# Side-chain replacements in a minibinder against an IclR family regulator

The target is a bacterial transcriptional regulator of the IclR family.

Target sequence: MSNALERGLSALELLAGNAAGLPLQKVAETLGIPPSATHRMLNCLVEQGYVRQEHQHGNYILALKVVSLALRHLSQCSLVDLARPVLERLAGLSGELVRLSIVDADRLVWVSKAQGARSGLRYDPDAGAEAKLCCTASGLAWLSCLSNEQALELVYRQGLARPGEYGPNAPTTVEDLLARL

Starting binder sequence: GIHIRRMPNPDPRPGPALPVTIRVEARDGELPVVVAIEFSDPDADDATLDQYVDEVEREAQAFRRALRREFG

Modelled complex:
């Protein structure tokens, strides 16, 4: 059973993955929270400025306050600015997509990228997204720097991919993953 | 530390690719960062990566120095 704080944080994470927002019923169903409790929780988040609703009965959408907090934090670290020229040079050199990730406790979060195969940079639709460790280049890159014991602990906590969820070269067993590390 | 590692790209885009991994720790254990190059060419091999290795190493070292200067 999750407490009110856990429910609110889960709602923010859910809405972050749905830029057009979600109606009350979809939030309730996805989080497994009764509709009346979901409504009270979402209204609290609206009152606190973390969520907005365009009109009564409209979709709930992540508010700009959340984005501003994240950007303020990242700008204080200077990491993305320091990394940008490196990402751009590596992308130019390789002609490939280059991603920057931050290790945040036991998670790997994509925060920036440079696309080398095309002129100009695109929006980064994966910014703030958590990388699937077993199944992404960034995830395998991080795991390869860890002991096998540490890597397995992280993967067990996050989970392996289900068959067909990623490309045909994605490991689906612990043995396959370890062979790649 | 800096790690340059070749491994198949498991990204759902078509075909296998060989990621080149650059891991740079910004500070002693505080905020490790990972840079990955996601090669899309299924025919890329060690010889293809080798032509980039010296330049990748130089960029990784420059990045590490910048991070240590800013955060060290």
């Amino acid at each position: 059973m999750s407490n009110a704080l856990e429910r609110g944080l889960s709602a923010l994470e859910l809405l972050a993955g749905n830029a057009a927002g979600l109606p009350l019923q979809k939030v309730a169903e996805t989080l497994g929270i009764p509709p009346s409790a979901t409504h009270r929780m979402l209204n609290c988040l609206v009152e606190q400025g973390y969520v907005r609703q365009e009109h009564q009965h409209g979709n709930y959408i992540l508010a700009l306050k959340v984005v501003s907090l994240a950007l303020r934090h990242l700008s204080q670290c200077s990491l993305v600015d320091l990394a940008r020229p490196v990402l751009e040079r590596l992308a130019g050199l390789s002609g490939e997509l280059v991603r920057l990730s931050i290790v945040d406790a036991d998670r790997l979060v994509w925060v920036s990228k440079a696309q080398g195969a095309r002129s100009g940079l695109r929006y980064d639709p994966d910014a703030g997204a958590e990388a699937k460790l077993c199944c992404t280049a960034s995830g395998l890159a991080w795991l390869s720097c860890l002991s096998n014991e540490q890597a397995l602990e992280l993967v067990y906590r996050q989970g392996l991919a289900r068959p067909g969820e990623y490309g045909p070269n994605a490991p689906t067993t612990v043995e396959d993953l370890l062979a790649r590390l | 530390g800096i790690h340059i590692r070749r491994m198949p790209n498991p990204d759902p885009r078509p075909g296998p690719a060989l990621p080149v991994t650059i891991r740079v720790e910004a500070r002693d254990g505080e905020l490790p960062v990972v840079v990955a190059i996601e090669f899309s060419d299924p025919d890329a091999d060690d010889a293809t990566l080798d032509q980039y290795v010296d330049e990748v190493e130089r960029e990784a070292q420059a990045f590490r120095r910048a991070l240590r200067r800013e955060f060290g």

All structures and outcomes described here come from computational prediction, not from measurement.

## 1. Candidate R5H, R23Q

The R5H, R23Q variant of the binder is predicted to keep about the same affinity. Binder R5, on the first strand, lies against target S144 and L181 and hydrogen-bonds to the target backbone at R180 and L181. The shorter histidine only grazes target S144 and C145. Binder Q23 settles against target C145, while binder F71 loses target L79. These changes may offset one another, and the starting design remains the current lead.

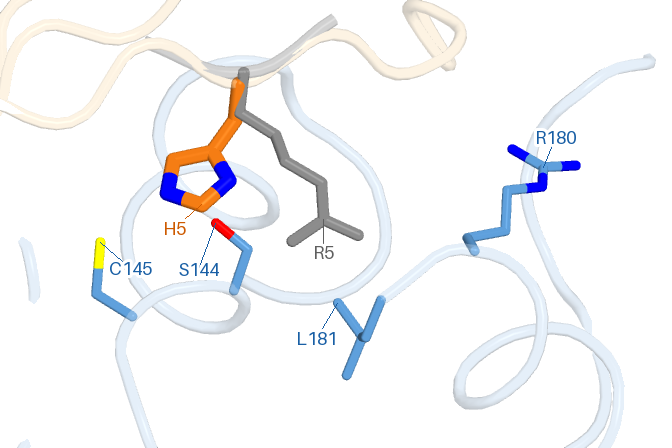
R5H with target S144, C145, R180 and L181, showing the old side chain in gray, the new in orange and the target in blue. Here and below, any dashes link polar atoms that lie close in one sampled model; the text counts only contacts that most of the models share.

## 2. Candidate P8R, T21V

With P8R and T21V, the binder is expected to bind more strongly. Binder loop position 8 only brushes target R180, as either proline or arginine. On the second strand, T21 hardly reaches target A141, whereas V21 rests against both A141 and C145. Exchanging a hydroxyl for a methyl group plausibly suits this nonpolar patch, although neither replacement is tested alone. Both are carried forward.

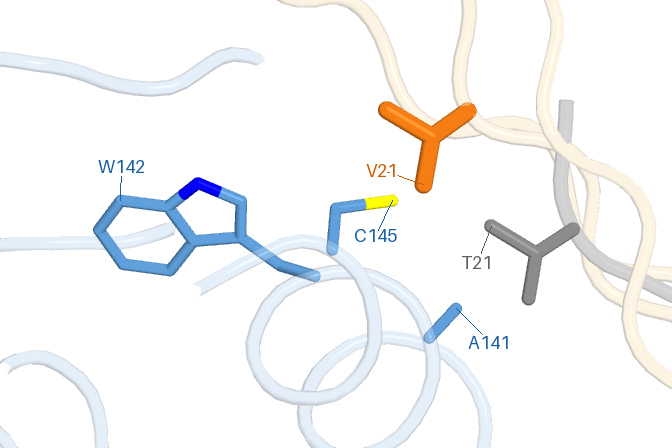
T21V with target A141, W142 and C145, the old binder overlaid on the new pose.

## 3. Candidate P12H

In the P12H variant, the binder's predicted hold on the target is weaker. This loop position trades a glancing contact with target G167 for equally faint ones with N169 and R180. Nearby binder P10 loses target C135, L140 and A170, which may outweigh new contacts at binder R5, A36 and E38. The current lead keeps P12.

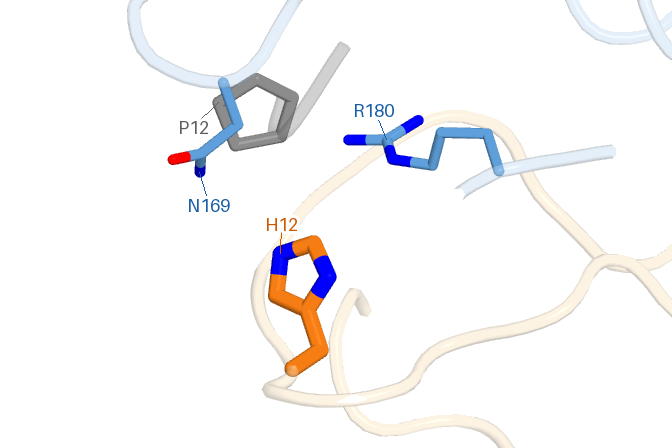
P12H with target N169 and R180, the old binder overlaid on the new pose.

## 4. Candidate F39R

Of the current lead and the F39R variant, the better predicted binder is the current lead. On the third strand, arginine preserves the contact with target E96 and adds a salt bridge to it. Contacts shift elsewhere, including the loss of target L79 by binder F63. The charge pair may not repay the cost of desolvating and ordering a flexible side chain.

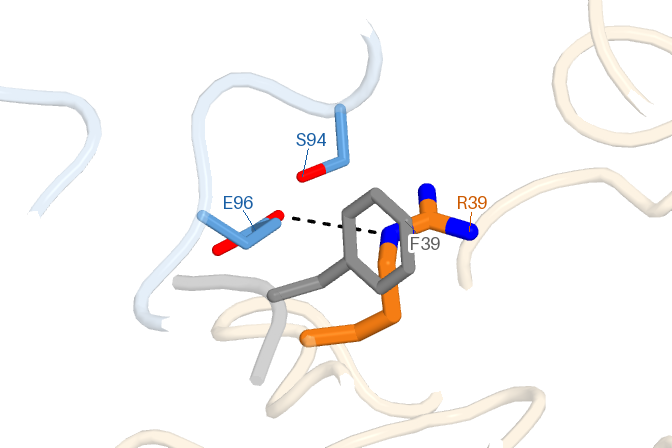
F39R with target S94 and E96.

## 5. Candidate I37R

The binder with I37R is a far weaker predicted hit than the current lead. Binder I37, on the third strand, sits against target E96 and V98, and the variant cannot be placed reliably on the target. A long, charged side chain probably fits poorly where a branched hydrocarbon covers the target strand. I37 stays.

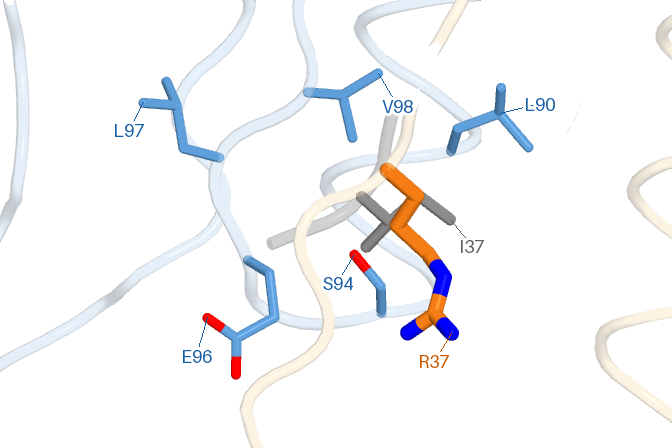
I37R with target L90, S94, E96, L97 and V98.

## 6. Candidate A17K

The A17K variant loses predicted affinity and is set aside. Binder A17, on the second strand, just reaches target A137, while lysine finds no stable partner. Binder R5 gains contact with target S144 and binder V34 trades target S138 for W142, but binder P10 loses target C135 and A170. The larger residue may disturb the neighboring loop.

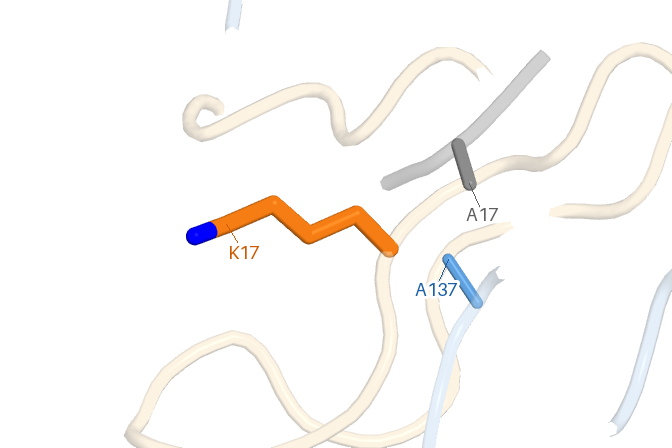
A17K with target A137.

## 7. Candidate D28G

If the binder carries D28G, it is predicted to bind far more strongly. Neither residue at this loop position contacts the target consistently, so contacts do not explain the gain. Glycine may permit a more favorable turn before the third strand, or removing the negative charge may help. This candidate becomes the current lead.

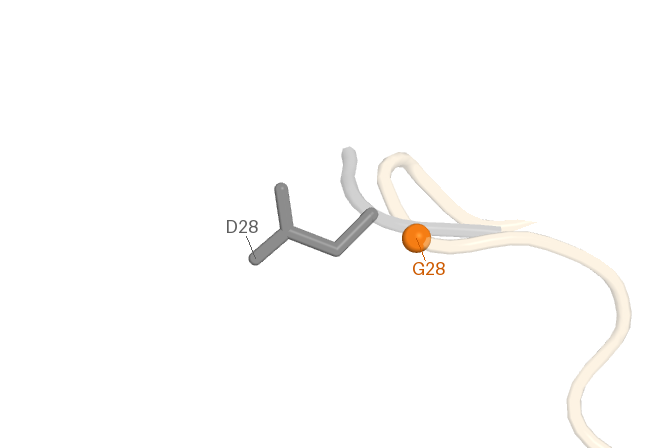
D28G, with no target residue near enough to be drawn.

## 8. Candidate P12H, P32I

In the P12H, P32I variant, the modelled hold on the target is stronger. Binder H12 keeps proline's contact with target Y166, adds G167 and hydrogen-bonds to the backbone of E165. Binder I32 preserves the backbone pairing and packing with target V103, and neighboring V33 gains target I102.

P12H alone is unfavorable in candidate 3, before D28G, so either its effect depends on context or P32I supplies the gain. Both replacements are carried forward.

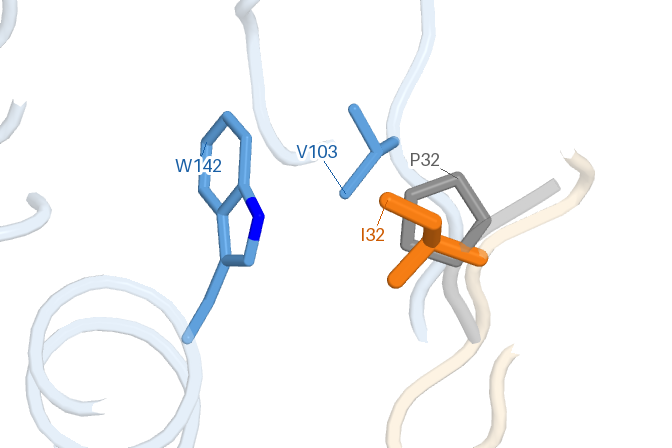
P32I with target V103 and W142.

## 9. Candidate V35M, E38D

Between the current lead and the V35M, E38D variant, the predictions favor the current lead by a wide margin. Binder V35 rests against target L87, whereas methionine only skims L100 and S101. Binder D38 loses the backbone hydrogen bond that E38 makes with target L97, and binder R5 and M7 also lose contacts. The strand pairing appears disrupted, but either replacement could be responsible.

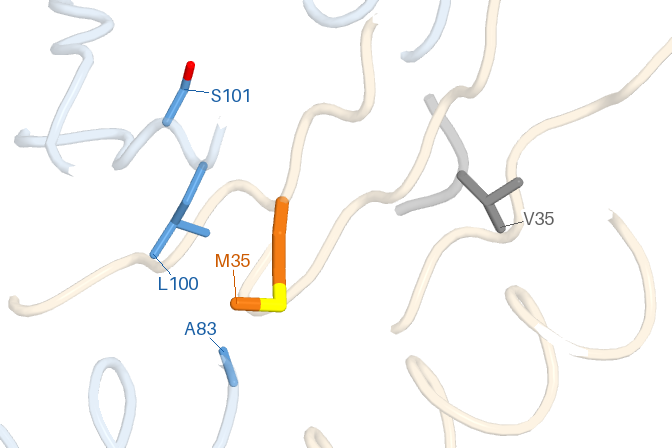
V35M with target A83, L100 and S101, the old binder overlaid on the new pose.

## 10. Candidate E59D, F71A

The binder with E59D and F71A is computed to be comparable to the current lead. On the binder helix, D59 keeps the salt bridge to target R89, while its packing shifts from R89 and L90 to V86. Binder A71 gives up target L79. New contacts may compensate, as binder E55 pairs with target R89 and binder V56 meets target L90. Neither replacement is kept.

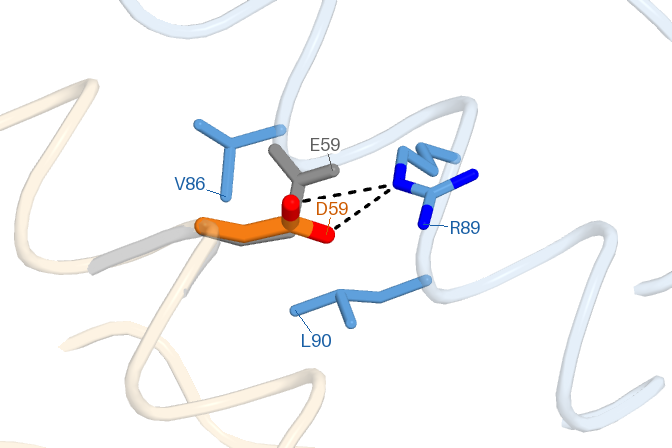
E59D with target V86, R89 and L90.

## 11. Candidate Y52M

The Y52M variant roughly keeps its predicted affinity. Methionine lies against target L93 and S94 just as tyrosine does, suggesting that this helix position needs neither the ring nor its hydroxyl. The current lead is unchanged.

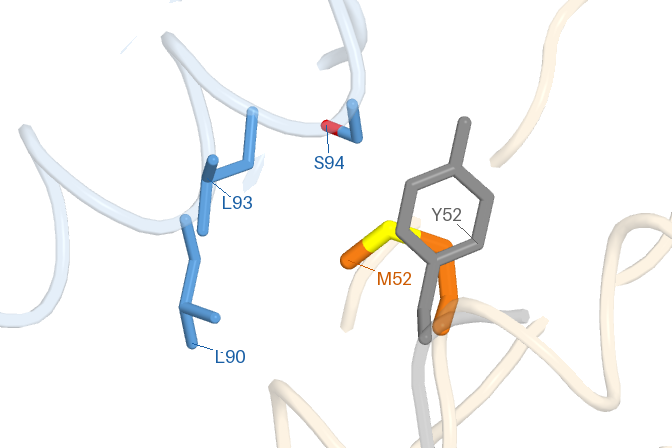
Y52M with target L90, L93 and S94.

## 12. Candidate R5Y, F63N

With R5Y and F63N, the binder is expected to bind far less strongly. No dependable bound structure emerges. In the current lead, binder R5 hydrogen-bonds to target S144 and R180, and binder F63 covers L82, A83 and V86 on the target helix. A small polar amide probably suits that hydrophobic surface poorly, although R5Y may contribute. Both are discarded.

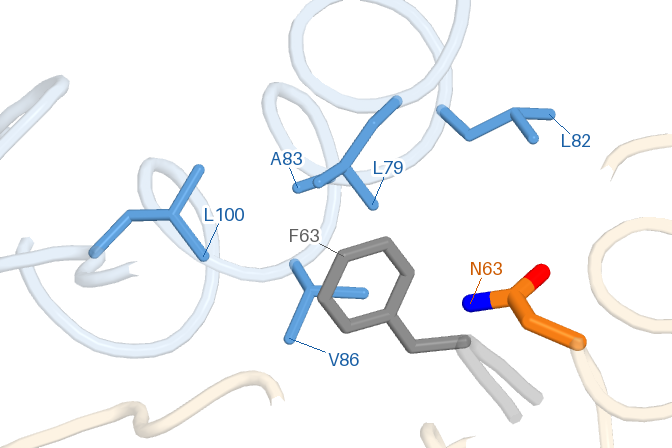
F63N with target L79, L82, A83, V86 and L100.

## 13. Candidate V35S

In the V35S variant, the predicted hold on the target is essentially unchanged. Serine exchanges valine's contact with target L87 for a hydrogen bond to the backbone of target R99, and binder V34 gains a backbone hydrogen bond to target S101. These polar interactions may balance the lost packing. The current lead retains V35.

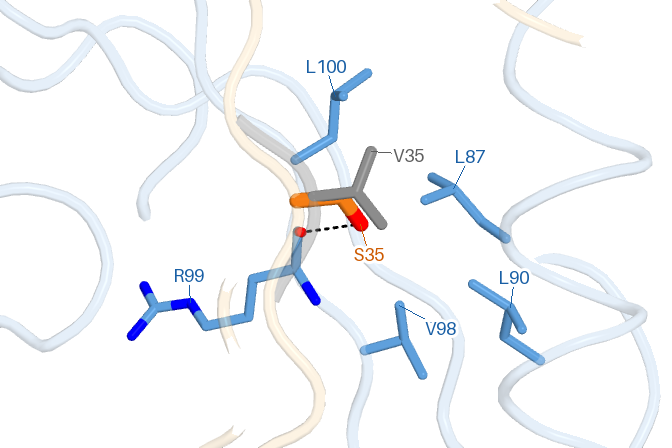
V35S with target L87, L90, V98, R99 and L100.

## 14. Candidate A17Y, F39H

Of the current lead and the A17Y, F39H variant, the stronger modelled binder is the current lead. Binder Y17 turns a marginal contact into packing against target A137 and S138, with hydrogen bonds to S138, and binder H39 still meets target E96. However, binder R5 and R8 lose hydrogen bonds to target S144 and N169, and binder M7 loses target A137. Tyrosine may crowd the binder loop, but its effect cannot be separated from that of F39H.

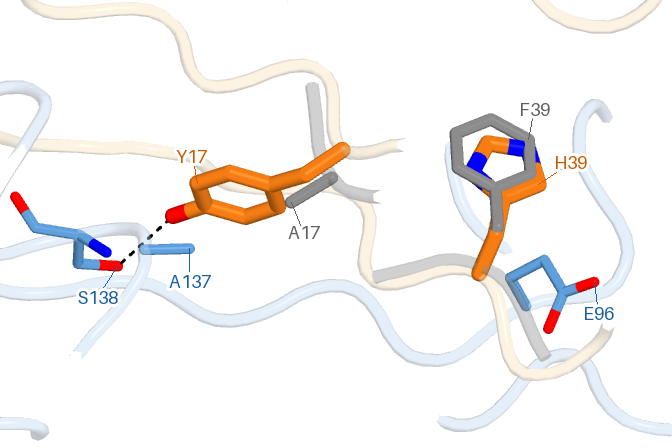
A17Y and F39H with target E96, A137 and S138.

## 15. Candidate R5K, Y52F

The binder with R5K and Y52F is a predicted hit on a par with the current lead. Binder K5 touches target S144 but lacks arginine's hydrogen bonds to S144 and R180, which suggests that they are dispensable here. Binder F52 preserves the contacts with target L93 and S94. Neither replacement is adopted.

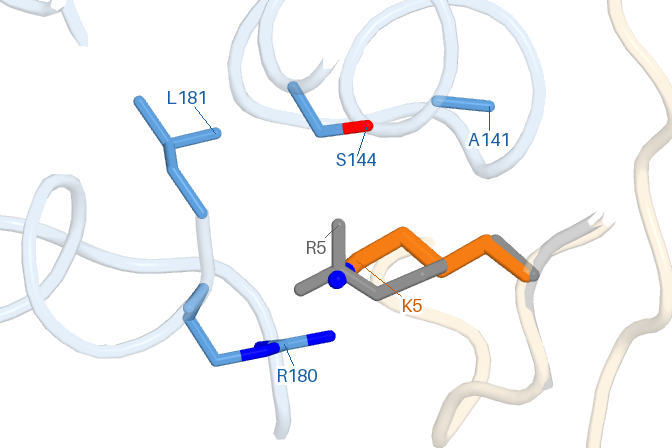
R5K with target A141, S144, R180 and L181.

## 16. Candidate R5S, A17M

The R5S, A17M variant is predicted to lose affinity and is not kept. Binder S5 gives up arginine's hydrogen bonds and scarcely reaches target A141. Binder M17 engages target A137 more fully and binder E38 gains packing with target L97, but binder R8 loses its hydrogen bond to target N169. A larger residue at position 17 again accompanies lost loop contacts, though R5S may share the cost.

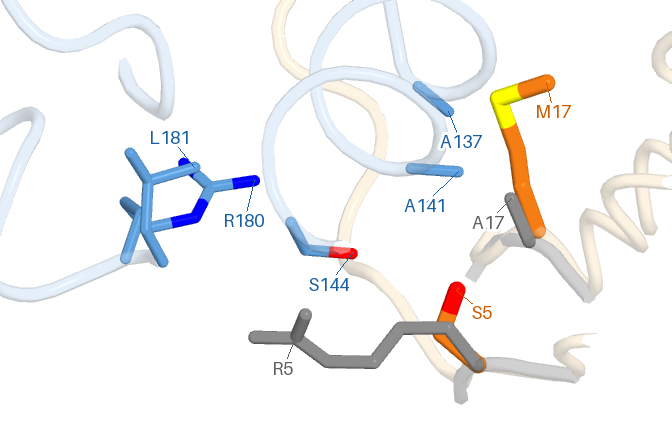
R5S and A17M with target A137, A141, S144, R180 and L181.

## 17. Candidate F63N, F71L

If the binder carries F63N and F71L, it is predicted to bind far more weakly. The original rings cover target L79, L82, A83 and V86, and without them the model finds no reliable binding arrangement. F63N is the likelier cause, since candidate 12 shares it and candidate 10 tolerates losing F71, but it is never tested alone. Both phenylalanines stay.

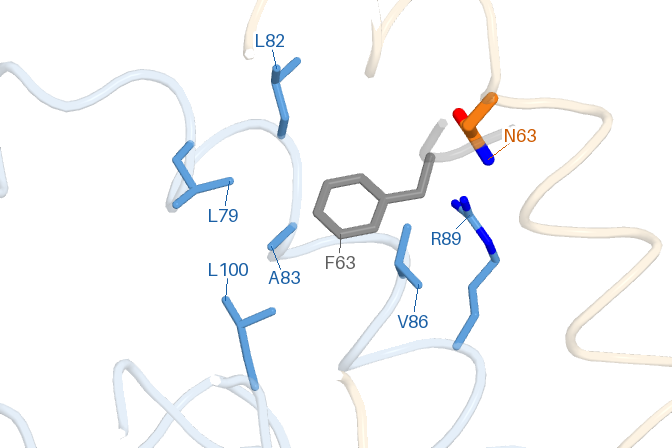
F63N with target L79, L82, A83, V86, R89 and L100, the variant overlaid on the earlier design's pose.

## 18. Candidate E59Y

In the E59Y variant, the computed hold on the target is about the same. Tyrosine gives up the salt bridge to target R89 and lies against V86 and R89. Binder V56 takes over the contact with target L90, while binder Y52 loses target L93. Aromatic packing may substitute for the charge pair. The current lead keeps E59.

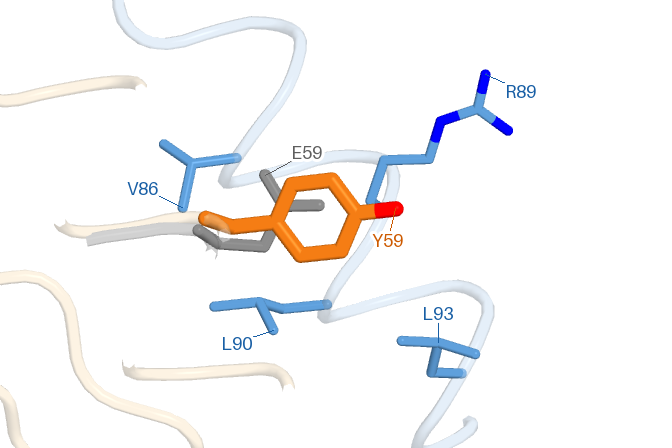
E59Y with target V86, R89, L90 and L93.

## Final design and target preferences

The best design is candidate 8, which carries P8R, P12H, T21V, D28G and P32I. It has a confidently modelled interface and is predicted to bind far better than the starting design.

Final binder sequence: GIHIRRMRNPDHRPGPALPVVIRVEARGGELIVVVAIEFSDPDADDATLDQYVDEVEREAQAFRRALRREFG

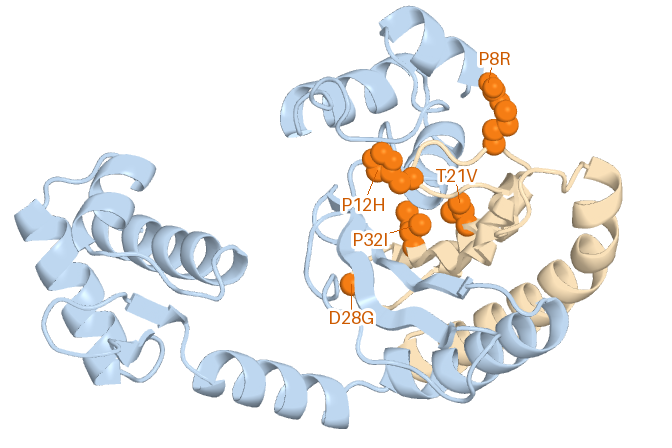
The final complex, with the target pale blue, the binder pale orange and side chains that differ from the start as orange spheres.

The predictions favor a binder strand whose positions 32, 34, 36 and 38 pair through the backbone with target V103, S101, R99 and L97. They also favor hydrophobic side chains at binder I37, against target V98, and at binder F63, against target L82, A83 and V86. Candidates containing I37R, F63N or the V35M, E38D pair fare worst.

A second contact area appears to depend on the binder loop around P10 staying seated against target C135, L140 and A170. Small alanine is preferred at binder position 17, since every candidate with a larger residue there fares worse, as do both that replace binder F39. Glycine at binder position 28 gives the clearest gain despite making no steady contact. Nonpolar V21 and I32, and hydrogen-bonding R8 and H12, are supported only as members of paired replacements.

Binder position 52 accepts tyrosine, phenylalanine or methionine, and position 59 accepts an acid or tyrosine beside target R89. Serine at binder position 35 is also tolerated. Overall, the predictions favor preserving the strand pairing, hydrophobic anchors and loop seating, and avoiding new salt bridges or hydrogen bonds that come at their expense.